Scientist: The target is the pilus assembly protein PilP from Shimia: MSDKTPKHVADQATTKGAMRQRNRLTLIGVMGNEKNPYALLMTTNRRILRVKLGDNTPGGRVAAIGKDTIVLNGGGRTTTLEIPG

The starting nanobody, numbered sequentially like the target, is: EVQLVESGGGLVQAGGSLRLFCAASGFTVSNSFMAWLRQAPGKRREWVADIFGRGLTFYADSVKDRFTISRDNAKNTVSLQMNSLKPEDTAIYFCARYSIFTGDDDTDIDSKYDYWGQGTQVTVSS

Backbone model:
Amino acid sequence: MSDKTPKHVADQATTKGAMRQRNRLTLIGVMGNEKNPYALLMTTNRRILRVKLGDNTPGGRVAAIGKDTIVLNGGGRTTTLEIPG
Amino acid sequence: EVQLVESGGGLVQAGGSLRLFCAASGFTVSNSFMAWLRQAPGKRREWVADIFGRGLTFYADSVKDRFTISRDNAKNTVSLQMNSLKPEDTAIYFCARYSIFTGDDDTDIDSKYDYWGQGTQVTVSS
């Protein structure tokens, strides 16, 4: 089969963009108490995950949960998400 | 127990405005993650807008800057203000509550929302 060129890839001539986040997560809330905080994450397919310290997520393992932040470790990287706006 | 009842739909001319309401019972909208979705004839339901705790909102690209989602915590309602309506906005509009999953998710897309209203018809004439 010959090469296909998907409409939405920004960078392989006409393929889908490299900036599309296959495991993109959005932090939408931090709740609980000081000893047992939890975070609510929205996935790219619009599901809401409740996660706590040490849980695995598509964006990495939860390393820390702050007031309006979450820190994820995965693939040798540290990613910090903040609640949008 | 849990009920969502949409209202405010109707026939409107292109370029016009309409406001939809979703009355919730059995739970508190301010403590929940709420959405509007729509389904045009012959198409799958598509997401339109979200309202989350502390007033955080998100919109589909096709409605951004024309639609505004809001809530009235005292009345336990969610609203969708729709401006600059186009014939492409013709659909049944549904209010829904998000399910919340623990840890890594199951990939069953049909379980994103645990409750739905019956829908309200919006028809935009050209």

Colleague: All structures and binding effects here are model predictions, so experiments might show something different.

Scientist: What happens with D50->T and F58->H together, in the binder's CDR2?

Colleague: That variant ranks far worse, so the start remains our baseline. There, D50 forms a salt bridge with target R46, and F58 rests against target M42 and P84. The variant has no reliable predicted pose, so its contacts are unknown. Threonine removes a charge and histidine makes a hydrophobic contact more polar. Either could be responsible.

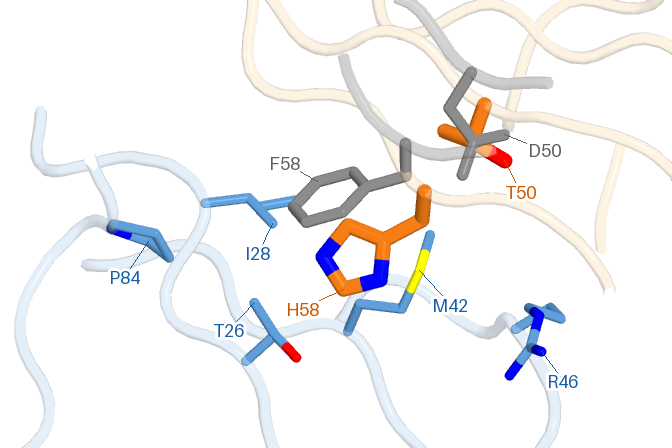
D50->T and F58->H are shown near target I28, M42, R46 and P84, with old side chains gray, new ones orange and target residues blue. Throughout, dashed lines are the polar contacts of just the one model drawn; some don't hold up in repeat predictions, and the text doesn't count them.

Scientist: How does S99->R in CDR3 fare?

Colleague: It ranks better and becomes the baseline. Serine and arginine both only graze target I48, so the contacts don't explain the gain.

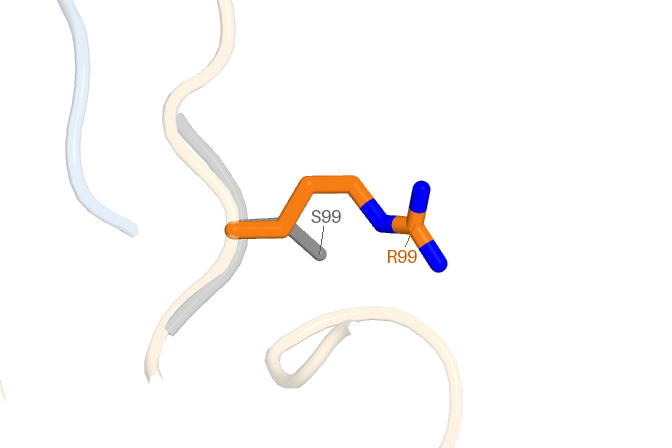
S99->R is shown, with no target residue close enough to draw.

Scientist: And D105->A, further along that loop?

Colleague: The ranking is about the same, and D105 stays. The aspartate makes a backbone hydrogen bond with target R47, whereas alanine has no lasting contact with the target. That suggests the bond contributes little.

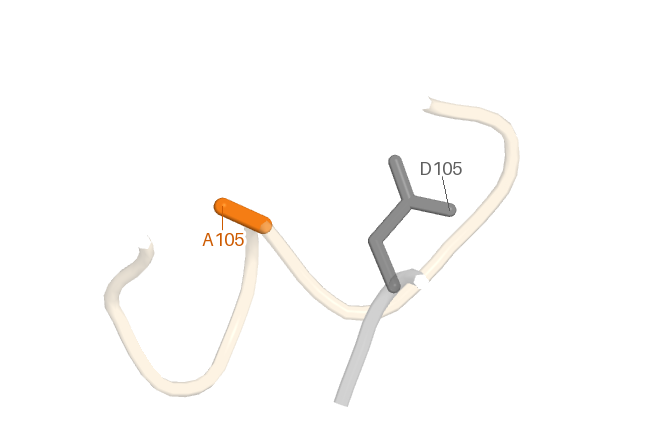
D105->A is shown with the old binder laid onto the new pose and no target residue near enough to draw.

Scientist: What about F33->L in CDR1?

Colleague: This ranks better, so L33 joins R99 in the baseline. Leucine lies against the same hydrophobic target residues as phenylalanine: I28, L40 and I48. Meanwhile, binder F52 loses its contact with target I48. The smaller side chain may fit this patch more comfortably, though no new contact accounts for the improvement.

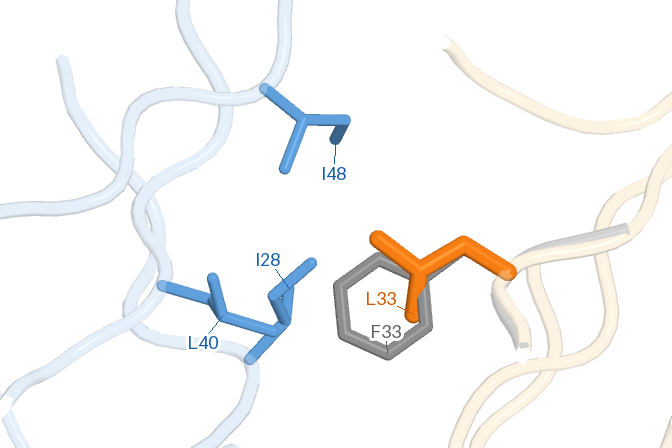
F33->L is shown beside target I28, L40 and I48, with the old binder laid onto the new pose.

Scientist: What does F52->W do in CDR2?

Colleague: It ranks far worse and is dropped. F52 sits against target I28 and M42, and with tryptophan the binder can't be placed with confidence. Both side chains are aromatic, so a plausible reading is that the larger double ring doesn't fit the available space.

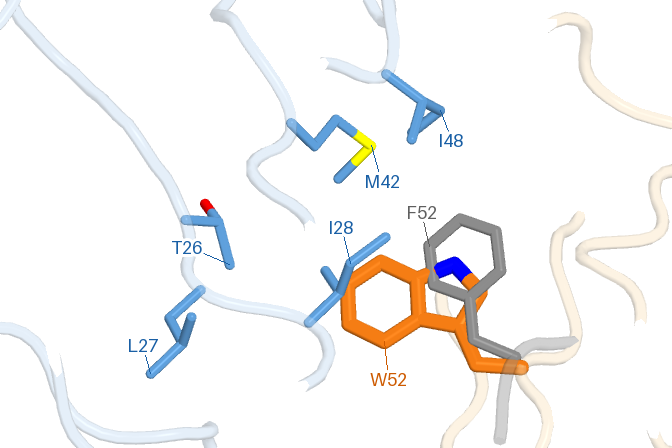
F52->W is shown near target I28, M42 and I48, with the variant laid onto the earlier design's pose.

Scientist: Staying in CDR2, how about L56->V?

Colleague: Valine ranks worse, so the baseline keeps leucine. L56 nestles against target I28 and P84, while V56 only brushes target I83 and P84. Valine is also hydrophobic, but it is shorter and probably can't reach far enough to cover that surface.

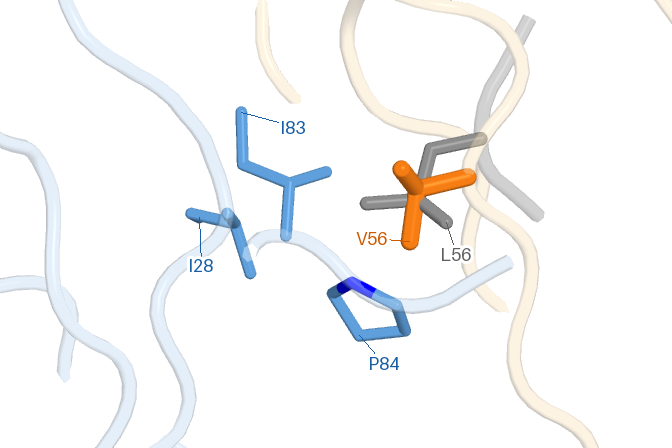
L56->V is shown with target I28, I83 and P84.

Scientist: Where does F101->E in CDR3 land?

Colleague: It ranks worse, and F101 stays. The phenylalanine lies along target R47 while its backbone hydrogen-bonds to the backbone of target I48 and R50, much as neighboring strands pair. Glutamate keeps those contacts and adds a salt bridge to target R47, which binder K112 now touches too. The charge pair apparently doesn't make up for the ring, perhaps because pulling charged groups out of water is costly.

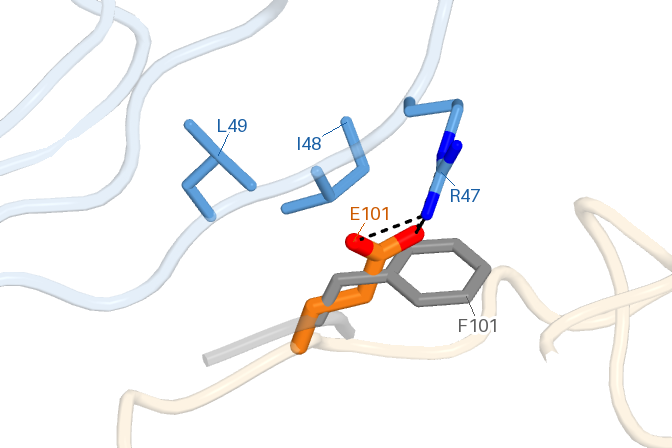
F101->E is shown beside target R47, I48 and L49, with the old binder laid onto the new pose.

Scientist: What comes of combining D106->Y and D110->T in CDR3?

Colleague: The pair ranks better, and both mutations enter the baseline. Binder position 106 trades a salt bridge with target R47 for tyrosine packing against target L49 and P58. Position 110 goes from a glancing contact with target R47 to a backbone hydrogen bond with it. That arginine also gains a backbone hydrogen bond with binder D108 and packing from binder K112. Covering more hydrophobic surface may help, as may a better seated loop, but neither mutation can be credited alone.

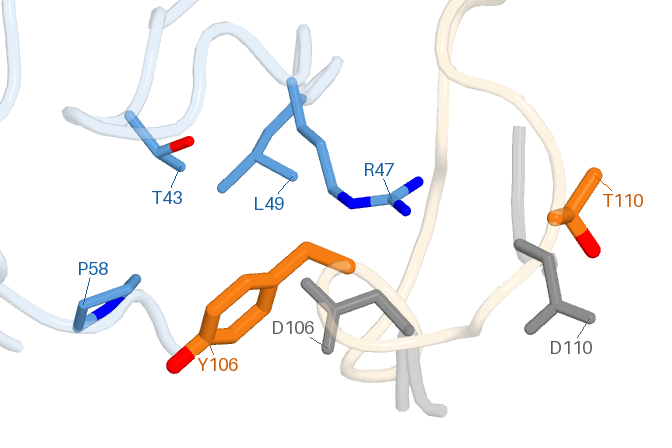
D106->Y and D110->T are shown with target T43, R47, L49 and P58.

Scientist: And K112->N, toward the end of CDR3?

Colleague: It ranks about level with the baseline, which keeps lysine. K112 hydrogen-bonds to the backbone of target N45 and leans on target R46 and R47. Asparagine preserves the bond and the R47 contact, so the packing against R46 seems dispensable here.

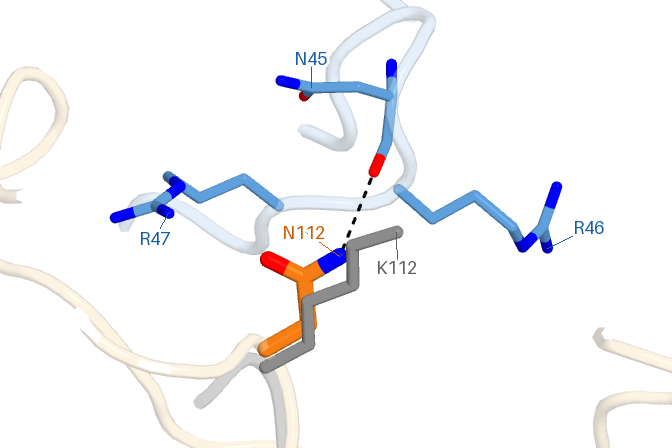
K112->N is shown with target N45, R46 and R47.

Scientist: Back in CDR2, what about D50->Y?

Colleague: That ranks far worse and isn't kept. Tyrosine can't form the aspartate's salt bridge with target R46, and no dependable pose emerges. Its bulk could also be a problem. Still, both variants that replace binder D50 fall far behind, which is consistent with the negative charge mattering.

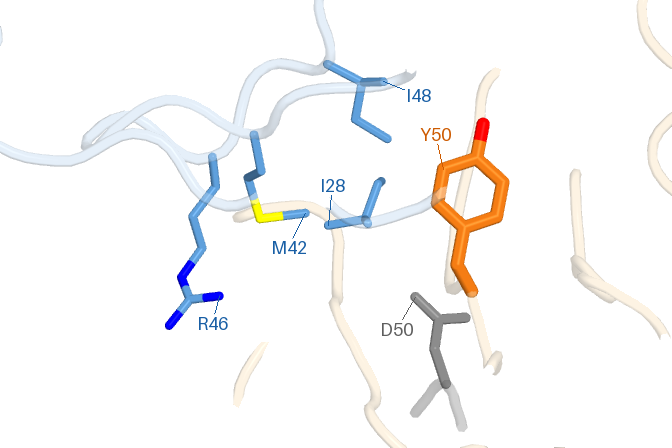
D50->Y is shown with target I28, M42, R46 and I48.

Scientist: How does F101->W in CDR3 compare?

Colleague: Tryptophan ranks worse, leaving the baseline unchanged. It keeps the packing against target R47 and the backbone bonds to target I48 and R50, and binder I100 even gains contact with I48. These contacts don't explain the drop, but an aromatic ring alone is evidently not enough.

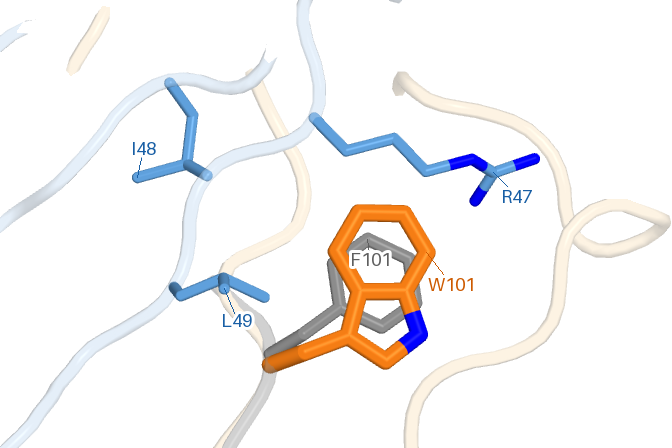
F101->W is shown with target R47, I48 and L49.

Scientist: And next door, I100->V?

Colleague: There is essentially no change in rank, and I100 stays. Both side chains rest against target R50, so isoleucine's extra carbon appears to add little.

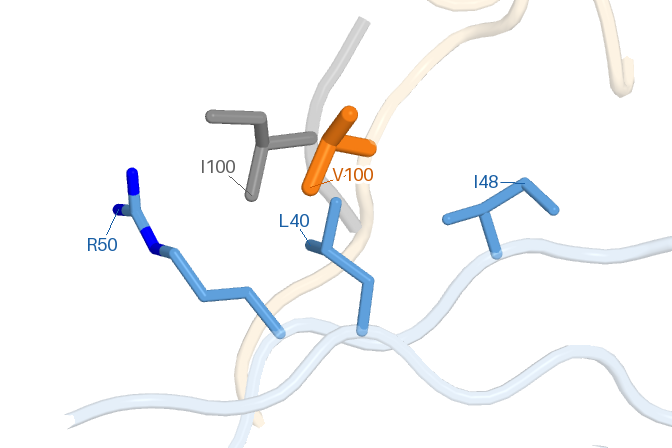
I100->V is shown with target L40, I48 and R50.

Scientist: What if F52->S in CDR2 comes with I100->Y in CDR3?

Colleague: Together they rank far worse, and neither is carried forward. In the baseline, F52 covers target I28 and M42, and I100 meets target R50. The variant's pose is too uncertain to read. Serine could leave the hydrophobic patch unfilled, which, alongside the tryptophan result, would suggest that position 52 needs a particular size. But tyrosine could also crowd its surroundings, and the two effects can't be separated.

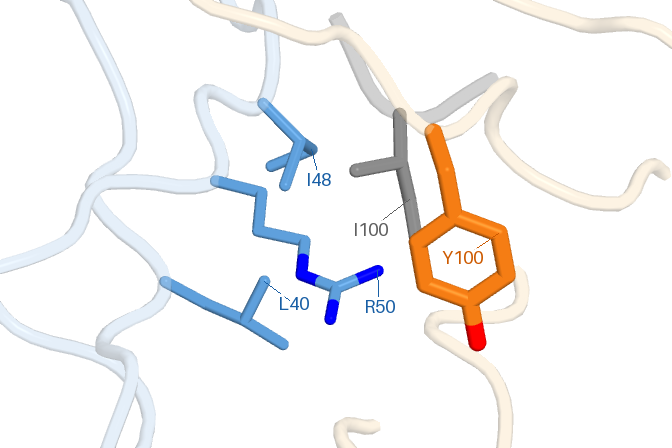
I100->Y is shown near target L40, I48 and R50, with the variant laid onto the earlier design's pose.

Scientist: How do F101->T and T110->D do together in CDR3?

Colleague: This variant ranks worse, so the baseline holds. T101 keeps the backbone bonds to target I48 and R50, but its packing shifts from target R47 to L49. D110, the starting residue, retains threonine's backbone hydrogen bond with target R47, while binder K112 loses contact with target R46. Losing phenylalanine is a plausible cause, given the other results at position 101, though the restored aspartate may contribute.

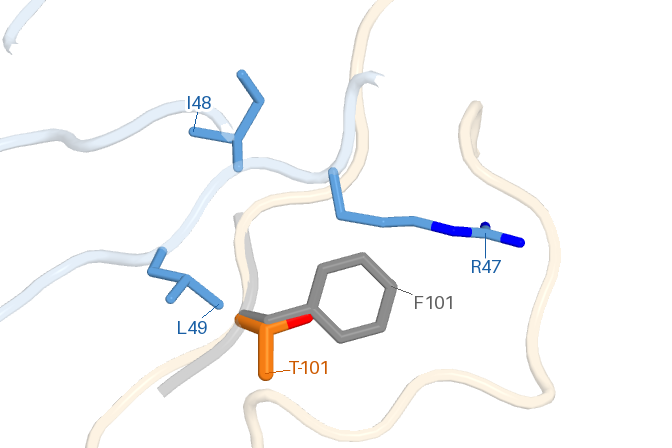
F101->T is shown with target R47, I48 and L49.

Scientist: What is the effect of K112->Y in the same loop?

Colleague: It ranks far worse, and lysine stays. Tyrosine still hydrogen-bonds to target N45, though no longer to its backbone, and its packing covers target N45 and R47 instead of R46 and R47. Binder T110 also loses its backbone hydrogen bond with target R47. Since asparagine gives up the R46 contact at no clear cost, the likelier trouble is a bulky ring disturbing the hydrogen bonds.

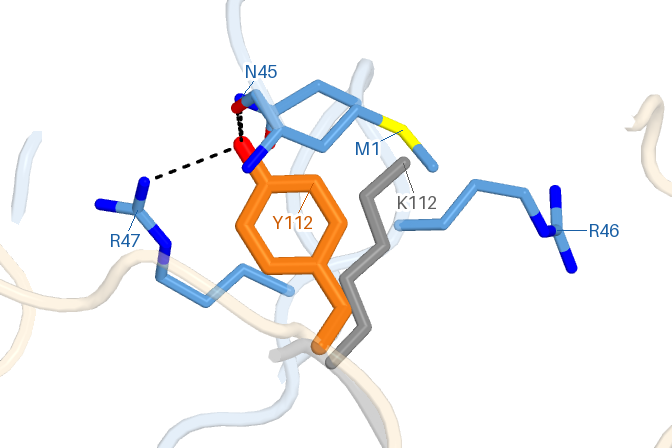
K112->Y is shown with target M1, N45, R46 and R47.

Scientist: And L33->M in CDR1 with Y98->Q in CDR3?

Colleague: The combination ranks far worse and is set aside. Methionine touches target L40 and I48, as leucine does in this baseline. Glutamine keeps tyrosine's contact with target I48 but loses its hydrogen bond to target R46, while binder F52 regains contact with I48. The missing bond and ring are reasonable suspects, but a cost from the more flexible methionine can't be excluded.

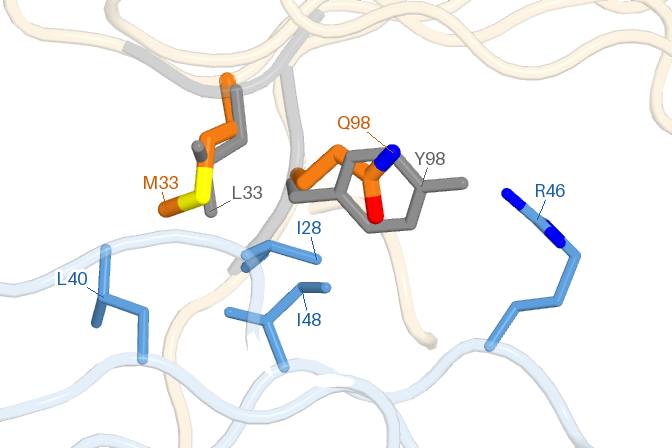
L33->M and Y98->Q are shown with target I28, L40, R46 and I48.

Scientist: Which design ranks best overall?

Colleague: The one carrying F33->L, S99->R, D106->Y and D110->T. It ranks far better than the start, and its interface is predicted with confidence. Its sequence is: EVQLVESGGGLVQAGGSLRLFCAASGFTVSNSLMAWLRQAPGKRREWVADIFGRGLTFYADSVKDRFTISRDNAKNTVSLQMNSLKPEDTAIYFCARYRIFTGDDYTDITSKYDYWGQGTQVTVSS

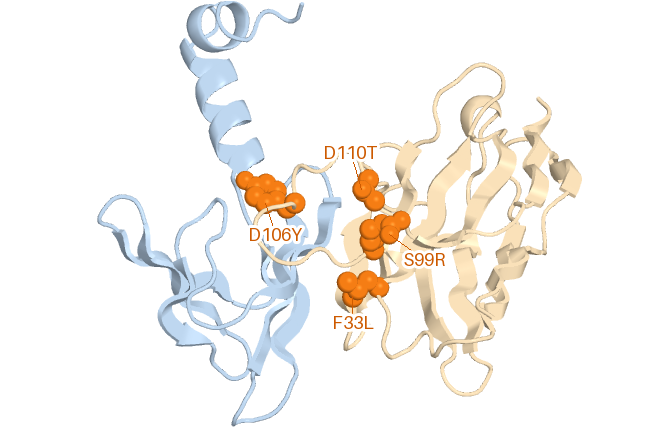
The final complex is shown with the target pale blue, the binder pale orange and side chains that differ from the start as orange spheres.

Scientist: So what does this target want from a binder?

Colleague: The predictions favor closely fitted hydrophobic side chains over target I28, L40, M42, I48 and P84. The binder supplies leucines at 33 and 56 and phenylalanines at 52 and 58. They also favor an acidic partner for target R46, supplied by binder D50, with a hydrogen bond from Y98 beside it. The evidence for F58 and Y98 comes only from paired mutations. Binder W47 also touches target R46, and binder R54 pairs with target D68, but neither is varied.

Along the target strand from R47 to R50, the favored CDR3 makes backbone hydrogen bonds and keeps phenylalanine at 101. Y106, which reaches target L49 and P58, is favored together with T110. Arginine is preferred at 99 for no evident structural reason, while position 100 accepts isoleucine or valine, and 112 lysine or asparagine.

The predictions argue against replacing binder D50, putting larger rings at 52, 101 or 112, shortening L56, or trading the F101 ring for a salt bridge.